Student: The target is ubiquitin-related modifier 1 from Sordariales.

Target sequence: MAPEPETMPISVDFLGGLDTLFSNKTSHTISLPLLNPSDSSPANVGFLISYLVKHHLKHPRTEFFVQDDGHLTPGILVLINEADWELEGEEECELKAGDKVVFVSTMHGG

Starting minibinder: MSEERNLRIRFPLLRKGDRVVLIVTVEDENGEEYYFKFKDEGLTFSSGDVSDEFIDWLYEIFLRLKQ

A model of the two together, with the target as the first chain:
């Protein structure tokens, strides 16, 4: 059997309505490959987003989460271990085992 | 018998050069969490409603933490 790629646990929360795109589940534990299989670079937030779209997004309206180019839809707040990803390198921020990533949409209204 | 609503303020105040960001989490009486993001220009993200007075108070906190 081919060996499975090494993975690490990443905690992902979807708030503000984004949970409806991900099986109506707010909190996920993602077994994320340590390396991006496309270029063997260390897993970063951009890779996590593409991984979430490929394996976890369960809604036909993908534009609520990602744009056509694969980048996160503008207006979504992203926290990496409670820090705004804007200061951590955004998509290029490398992830480590046990990291917590939160996506918050402005669609939350009650 | 009097209960106060929980207010949680997370202060991942990060500075990279002149960029400073404050994220505030507010929990309402139903346990729902709302997020507010502050930068130099003021409030730049809000996922819920709170009074203008409360927003002004939070922005004052941001300005003091920034210094």
């Amino acid at each position: 059997m081919a060996p499975e790629p090494e993975t690490m646990p990443i905690s992902v929360d979807f708030l503000g309505g984004l949970d409806t795109l991900f099986s109506n589940k707010t909190s996920h534990t993602i077994s994320l490959p340590l390396l991006n299989p496309s270029d063997s670079s260390p897993a970063n937030v951009g890779f996590l987003i593409s991984y979430l779209v490929k394996h976890h997004l369960k809604h036909p309206r993908t534009e609520f989460f990602v744009q056509d180019d694969g980048h996160l839809t503008p207006g979504i707040l992203v926290l990496i271990n409670e820090a705004d990803w804007e200061l951590e390198g955004e998509e290029e921020c490398e992830l480590k085992a046990g990291d917590k990533v939160v996506f918050v949409s402005t669609m939350h209204g009650g | 018998m009097s209960e106060e609503r929980n207010l949680r303020i997370r202060f991942p105040l990060l500075r990279k050069g002149d960029r400073v960001v404050l994220i505030v989490t507010v929990e309402d009486e139903n346990g729902e969490e709302y997020y507010f993001k502050f930068k130099d220009e003021g409030l730049t993200f809000s996922s819920g409603d709170v009074s203008d007075e409360f927003i002004d108070w939070l922005y004052e906190i941001f300005l003091r933490l920034k210094q």

Every structure and outcome here is a computed prediction, with nothing measured experimentally.

What does Thr44Val do in the binder?

Tutor: It is predicted to be neutral. Neither side chain at this fourth-strand position keeps contact with the target, so the starting design remains the incumbent.

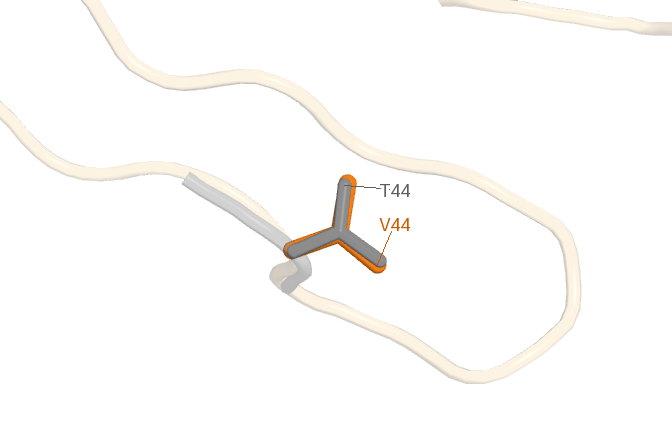
Thr44Val, with no target residue near enough to draw; close-ups show old side chains gray, new ones orange and target residues blue. Here and below, any dashes link polar atoms that lie close in one sampled model; the text goes by what most predictions agree on, which may be fewer bonds.

Student: What about Val21Asp, Tyr35Ile, Ser46Leu and Ser47Thr?

Tutor: Computed binding goes down, and the variant cannot be placed reliably. In the incumbent, Tyr35 on the third strand covers target Leu15, Leu77, Leu79 and Val104, a hydrophobic patch that isoleucine may fill less well. Val21, on the second strand, lies against target Asp84 and Leu87, where another aspartate could be repelled.

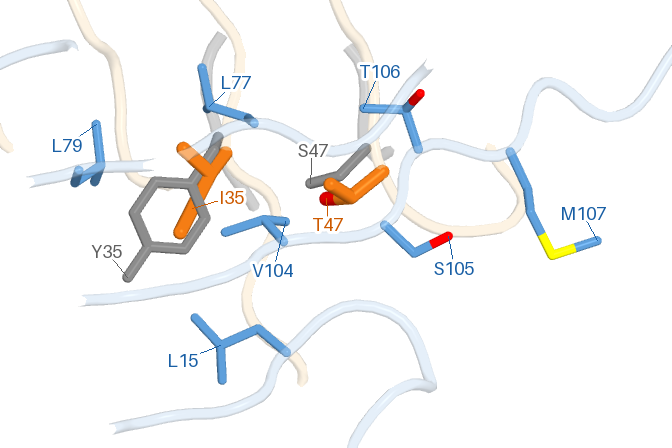
Tyr35Ile and Ser47Thr with target Leu15, Leu77, Leu79 and Val104 through Met107.

Student: And Leu14Ile, Arg19Lys, Glu32Arg and Phe45Leu?

Tutor: They are predicted to be deleterious, leaving the binding mode uncertain. Binder Phe45, on the fourth strand, rests against target Leu77, Val104, Ser105 and Thr106, and leucine lacks its broad ring. Lysine might also miss the hydrogen bond from Arg19 to target Glu86's backbone.

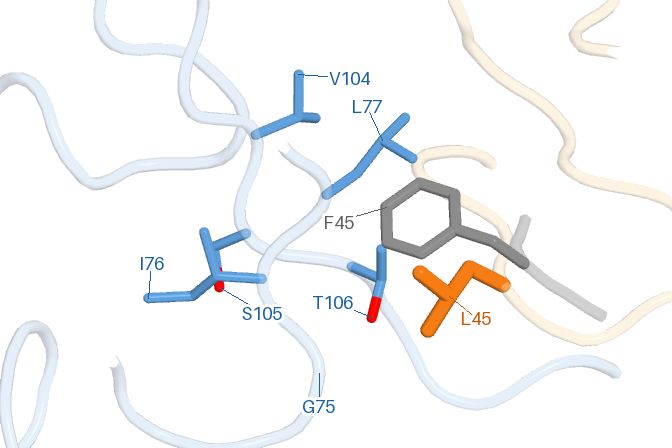
Phe45Leu with target Gly75 through Leu77 and Val104 through Thr106.

Student: Suppose Phe45Leu comes with Leu14Ala, Val21Arg and Glu33Ala.

Tutor: Computed binding goes down, with no dependable model of the complex. Binder Leu14, on the first strand, touches target Ala83 and Leu87. Alanine offers less surface there, while arginine may crowd Val21's place beside the same target leucine.

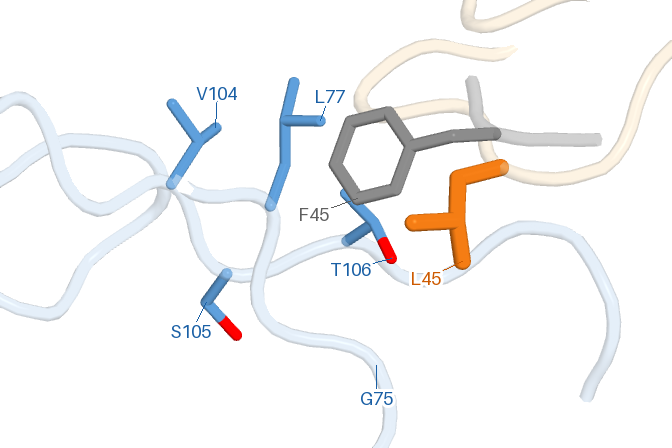
Phe45Leu with target Gly75, Leu77 and Val104 through Thr106.

Student: How do Leu14Glu, Tyr35Ala, Lys37Glu and Phe45Tyr fare?

Tutor: The set is predicted to be deleterious, and its placement is unresolved. Binder Lys37, on the third strand, forms salt bridges with target Asp84 and Glu86, so glutamate would turn attraction into repulsion. Removing Tyr35's ring could cost as well.

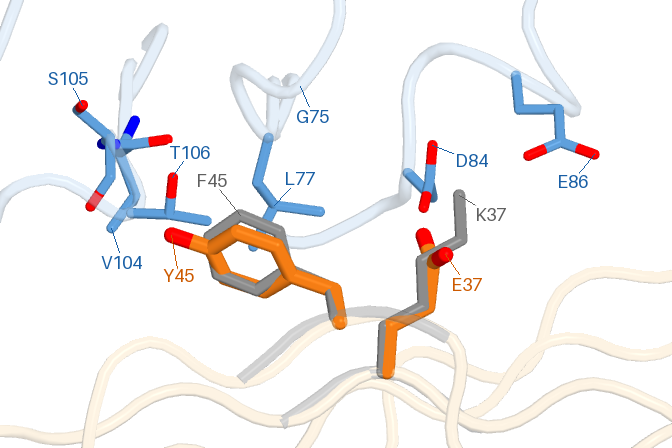
Phe45Tyr and Lys37Glu overlaid on the earlier pose, with target Leu77, Asp84, Glu86 and Val104.

Student: What of Arg19Gln, Ile23Phe, Glu32Asp and Lys37Glu?

Tutor: Down goes computed binding, without a trustworthy pose. Positive charge is lost beside the target's acidic residues, and phenylalanine may be too bulky where Ile23, on the second strand, meets target Leu79 and Asp84.

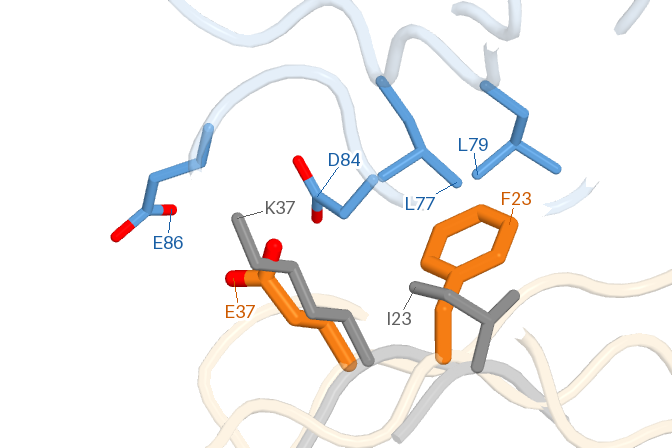
Lys37Glu and Ile23Phe overlaid on the earlier pose, with target Leu77, Leu79, Asp84 and Glu86.

Student: Next, Leu14His, Glu32Ile, Tyr35Arg and Phe45Pro?

Tutor: This variant is predicted to be deleterious and finds no convincing fit. Both aromatic rings leave the target's hydrophobic patch, arginine brings charge to it, and proline may distort the binder's strand.

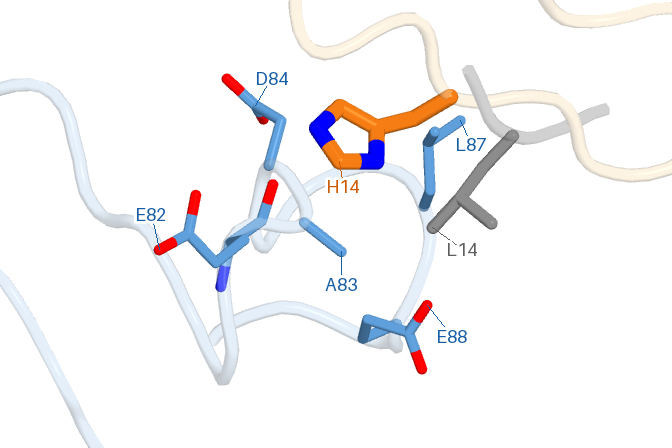
Leu14His with target Glu82, Ala83, Asp84, Leu87 and Glu88.

Student: And Arg10Lys, Glu32Gln, Glu33Pro and Lys37Tyr?

Tutor: Computed binding goes down, and the arrangement is uncertain. Tyrosine cannot replace Lys37's salt bridges. Binder Glu33 has no lasting hold on the target, but proline there could disturb the sheet.

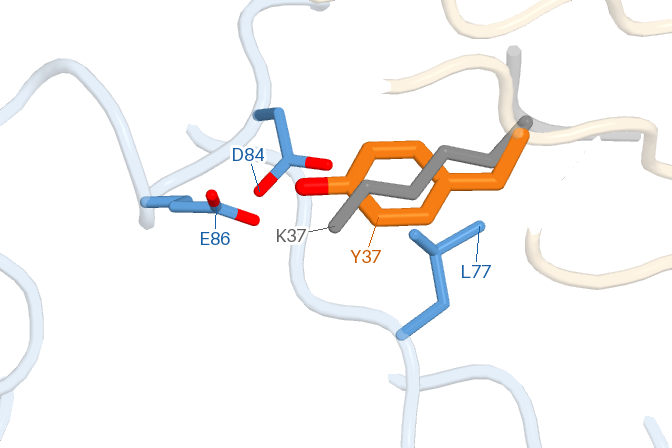
Lys37Tyr overlaid on the earlier pose, with target Leu77, Asp84 and Glu86.

Student: What does Leu14Gln do alone?

Tutor: It is predicted to be beneficial, and this variant becomes the incumbent. Glutamine keeps leucine's contacts with target Ala83 and Leu87 and adds a hydrogen bond to target Asp84's backbone. Its amide probably suits the exposed backbone of this loop, which leucine's side chain cannot bond to.

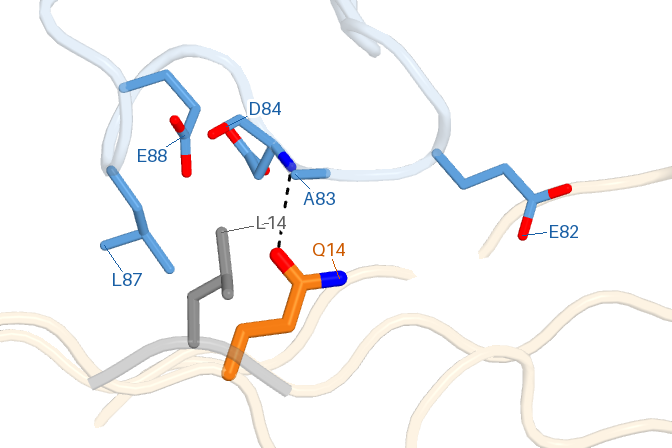
Leu14Gln with target Glu82, Ala83, Asp84, Leu87 and Glu88.

Student: From there, what about Phe11Leu, Gln14Met, Ile23Asn and Lys39Glu?

Tutor: Computed binding goes down sharply, with no reliable pose. Methionine lacks the amide that bonds to the target backbone. Lys39, in a binder loop, pairs with target Glu86, which glutamate would likely repel.

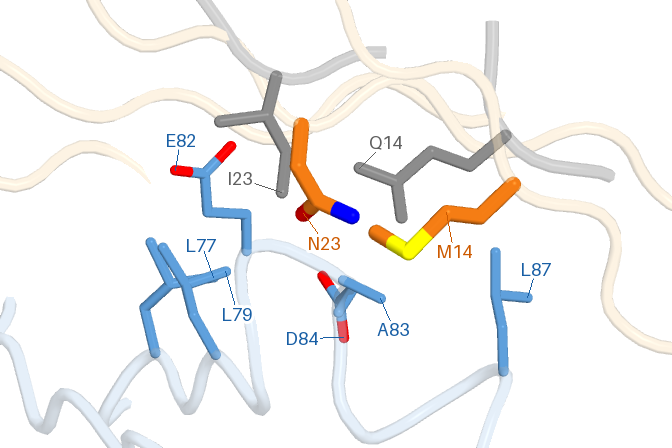
Gln14Met and Ile23Asn overlaid on the earlier pose, with target Leu79, Glu82 through Asp84, and Leu87.

Student: And Arg10Asp, Arg15Leu, Lys16Gln and Val21Thr?

Tutor: They are predicted to be strongly deleterious, and the complex is poorly defined. In the incumbent's first strand, Arg10 forms a salt bridge with target Glu82, while Lys16 touches target Leu87 and hydrogen-bonds to its backbone. Stripping positive charge from this acidic neighborhood is a plausible cause.

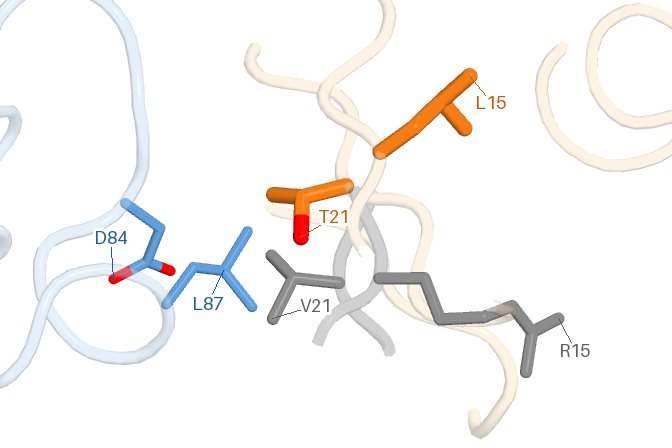
Val21Thr and Arg15Leu with target Asp84 and Leu87.

Student: How about Glu3Ile, Val21Ile, Ser46Gln and Asp49Glu?

Tutor: Computed binding goes up, and all four carry forward. Binder Ile21 keeps valine's contacts with target Asp84 and Leu87 and also reaches target Glu86, perhaps filling the space better. Position 46 loses a backbone hydrogen bond with target Met107 and only grazes target Thr106, while positions 3 and 49 stay off the interface. No single substitution can be credited.

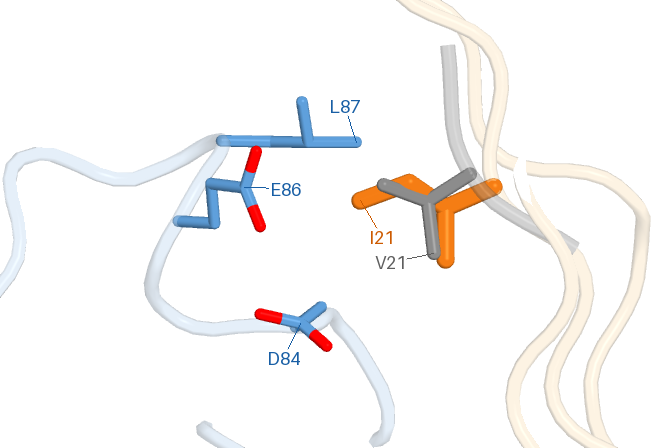
Val21Ile with target Asp84, Glu86 and Leu87.

Student: What follows from Arg10Asp, Phe11Ile, Tyr35Phe and Phe45Trp?

Tutor: The combination is predicted to be deleterious. Binder Phe35 keeps target Leu15 and Val104 but loses Leu77 and Leu79. Binder Ile11 also lets go of target Leu79, and Asp10 drops a faint contact with target Glu82. Trp45 gains a hydrogen bond to target Gly75's backbone, which apparently does not make up for the thinner hydrophobic coverage.

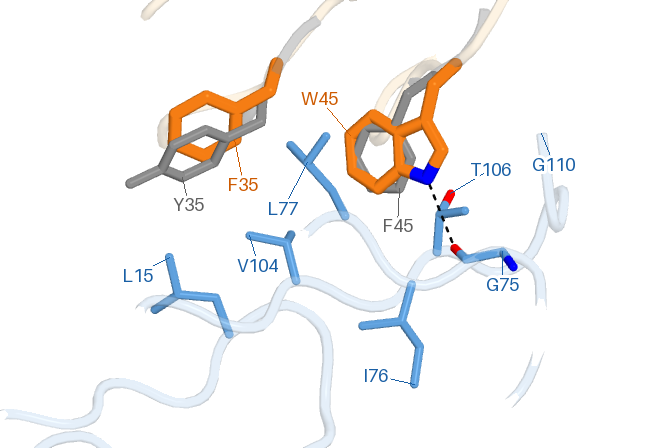
Phe45Trp and Tyr35Phe with target Leu15, Gly75, Leu77, Val104 and Thr106.

Student: And Phe11Asn, Gln14Leu, Ile23Val and Lys39Arg?

Tutor: Computed binding goes down steeply. The incumbent's Gln14 hydrogen-bonds to the backbone of target Glu82 and Asp84, whereas leucine merely leans on target Leu87, consistent with the earlier gain from glutamine. Binder Asn11 gives up the ring's packing against target Leu79 and Glu82. Val23 shifts from target Asp84 to Leu79, and Arg39 preserves the salt bridge with target Glu86.

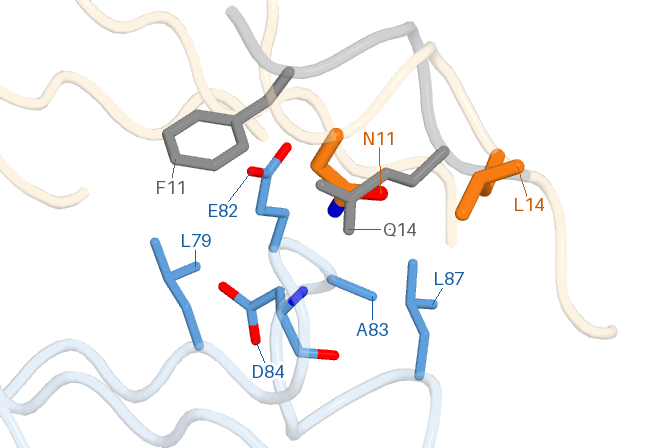
Gln14Leu and Phe11Asn with target Leu79, Glu82 through Asp84, and Leu87.

Student: What about Gln14Glu, Lys16Thr, Ile23Val and Phe45Val?

Tutor: A strongly deleterious effect is predicted, with no credible placement. Glutamate has glutamine's shape but cannot donate hydrogen bonds to backbone carbonyls, and it brings negative charge toward target Glu82 and Asp84. The other substitutions all shorten interface side chains.

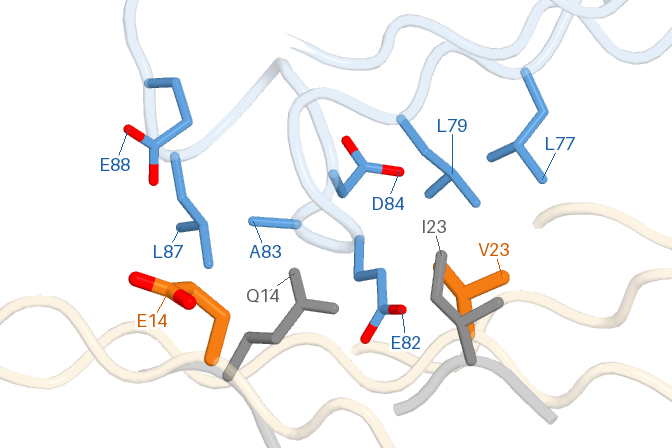
Gln14Glu and Ile23Val with target Leu77, Leu79, Glu82 through Asp84, and Leu87.

Student: What does Phe45Tyr do by itself?

Tutor: Computed binding goes down sharply, and the pose becomes unreliable. The only addition is a hydroxyl on the ring that sits against target Leu77 and Val104 through Thr106. Since the larger tryptophan finds a fit in another variant, bulk alone seems an unlikely cause. The hydroxyl may point where it has neither room nor a partner.

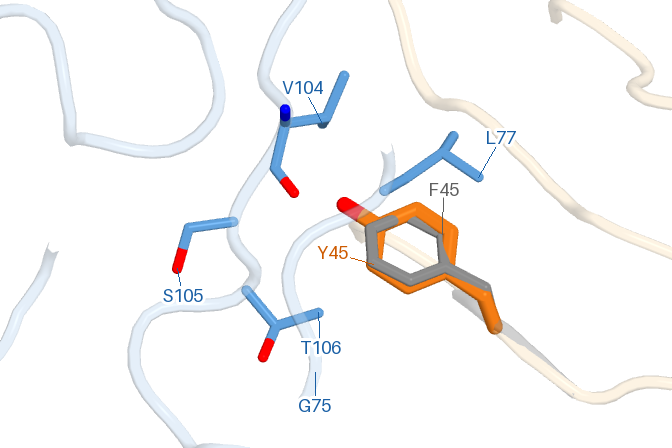
Phe45Tyr overlaid on the earlier pose, with target Gly75, Leu77 and Val104 through Thr106.

Student: And Lys16Pro alone?

Tutor: It is predicted to be deleterious. Proline loses both the hydrogen bond and the packing with target Leu87. Elsewhere, binder Phe11 parts from target Glu82, Gln14 loses its bond to target Asp84, and Arg19 leaves target Leu87, suggesting that this whole edge loosens.

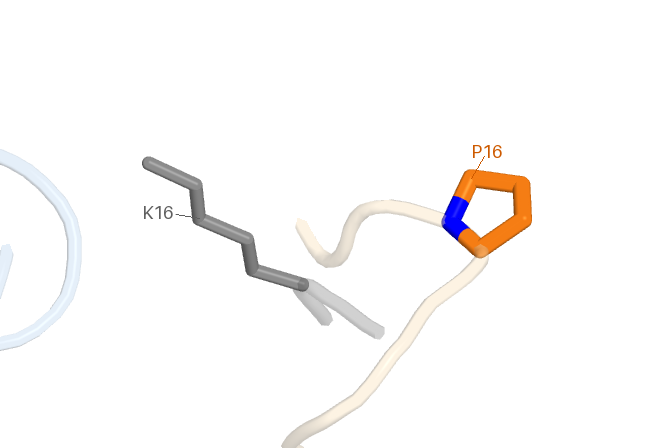
Lys16Pro with the old binder overlaid on the new pose and no target residue near enough to draw.

Student: How do Phe11Tyr, Tyr35Ala, Lys37Ala and Phe45Tyr fare?

Tutor: Computed binding goes down a long way, leaving no clear binding mode. Phe45Tyr is costly even alone, and the alanines remove the ring over target Leu15, Leu77, Leu79 and Val104 and the salt bridges to target Asp84 and Glu86.

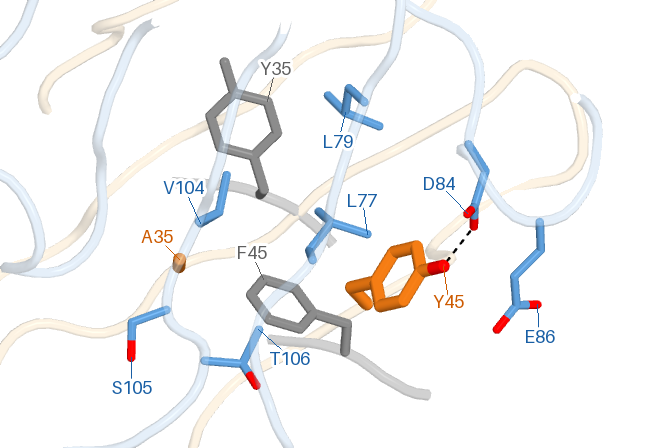
Phe45Tyr and Tyr35Ala with target Leu77, Leu79, Asp84, Glu86 and Val104 through Thr106.

Student: What about Met1Gln, Ser2Pro, Pro12Ser and Glu60Asn?

Tutor: They are predicted to be strongly beneficial, and all are kept. The contacts do not explain why: none of these positions holds the target before or after, and binder Phe11 and Ile23 lose touch with target Glu82 and Asp84, respectively. Replacing Pro12 might relax the first strand, but no variant isolates it.

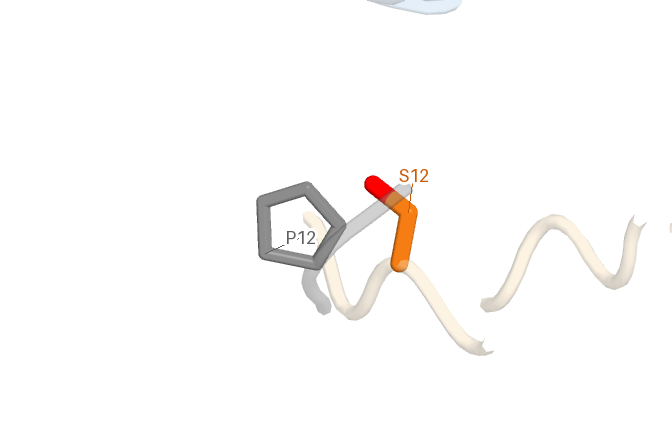
Pro12Ser, with no target residue near enough to draw.

Student: Which design is best overall?

Tutor: This last one, with a confidently modelled interface and far better predicted binding than the start. It carries Met1Gln, Ser2Pro, Glu3Ile, Pro12Ser, Leu14Gln, Val21Ile, Ser46Gln, Asp49Glu and Glu60Asn.

Final sequence: QPIERNLRIRFSLQRKGDRVILIVTVEDENGEEYYFKFKDEGLTFQSGEVSDEFIDWLYNIFLRLKQ

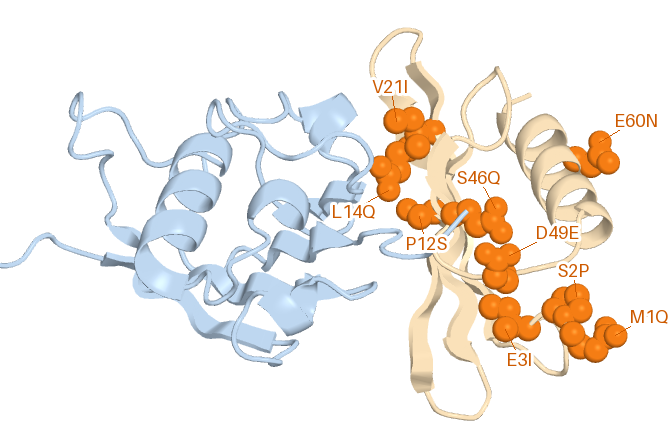
The final complex, with target pale blue, binder pale orange and side chains that differ from the start as orange spheres.

Student: So what does this target want from a binder?

Tutor: The predictions favor binder Tyr35 and Phe45 covering the hydrophobic patch of target Leu15, Leu77, Leu79 and Val104, with Ile23 alongside. For target Glu82, Asp84 and Glu86, they favor positive partners at binder positions 10, 37 and 39. The target backbone from Glu82 to Leu87 takes hydrogen bonds from binder Gln14, Lys16 and Arg19, with nonpolar Ile21 nestled beside them.

Single substitutions give the clearest guidance: prefer glutamine to leucine at binder position 14, and avoid tyrosine at 45 and proline at 16. Less certainly, because those changes come in groups, the predictions disfavor shrinking the aromatic side chains or placing negative charge opposite the target's acidic stretch.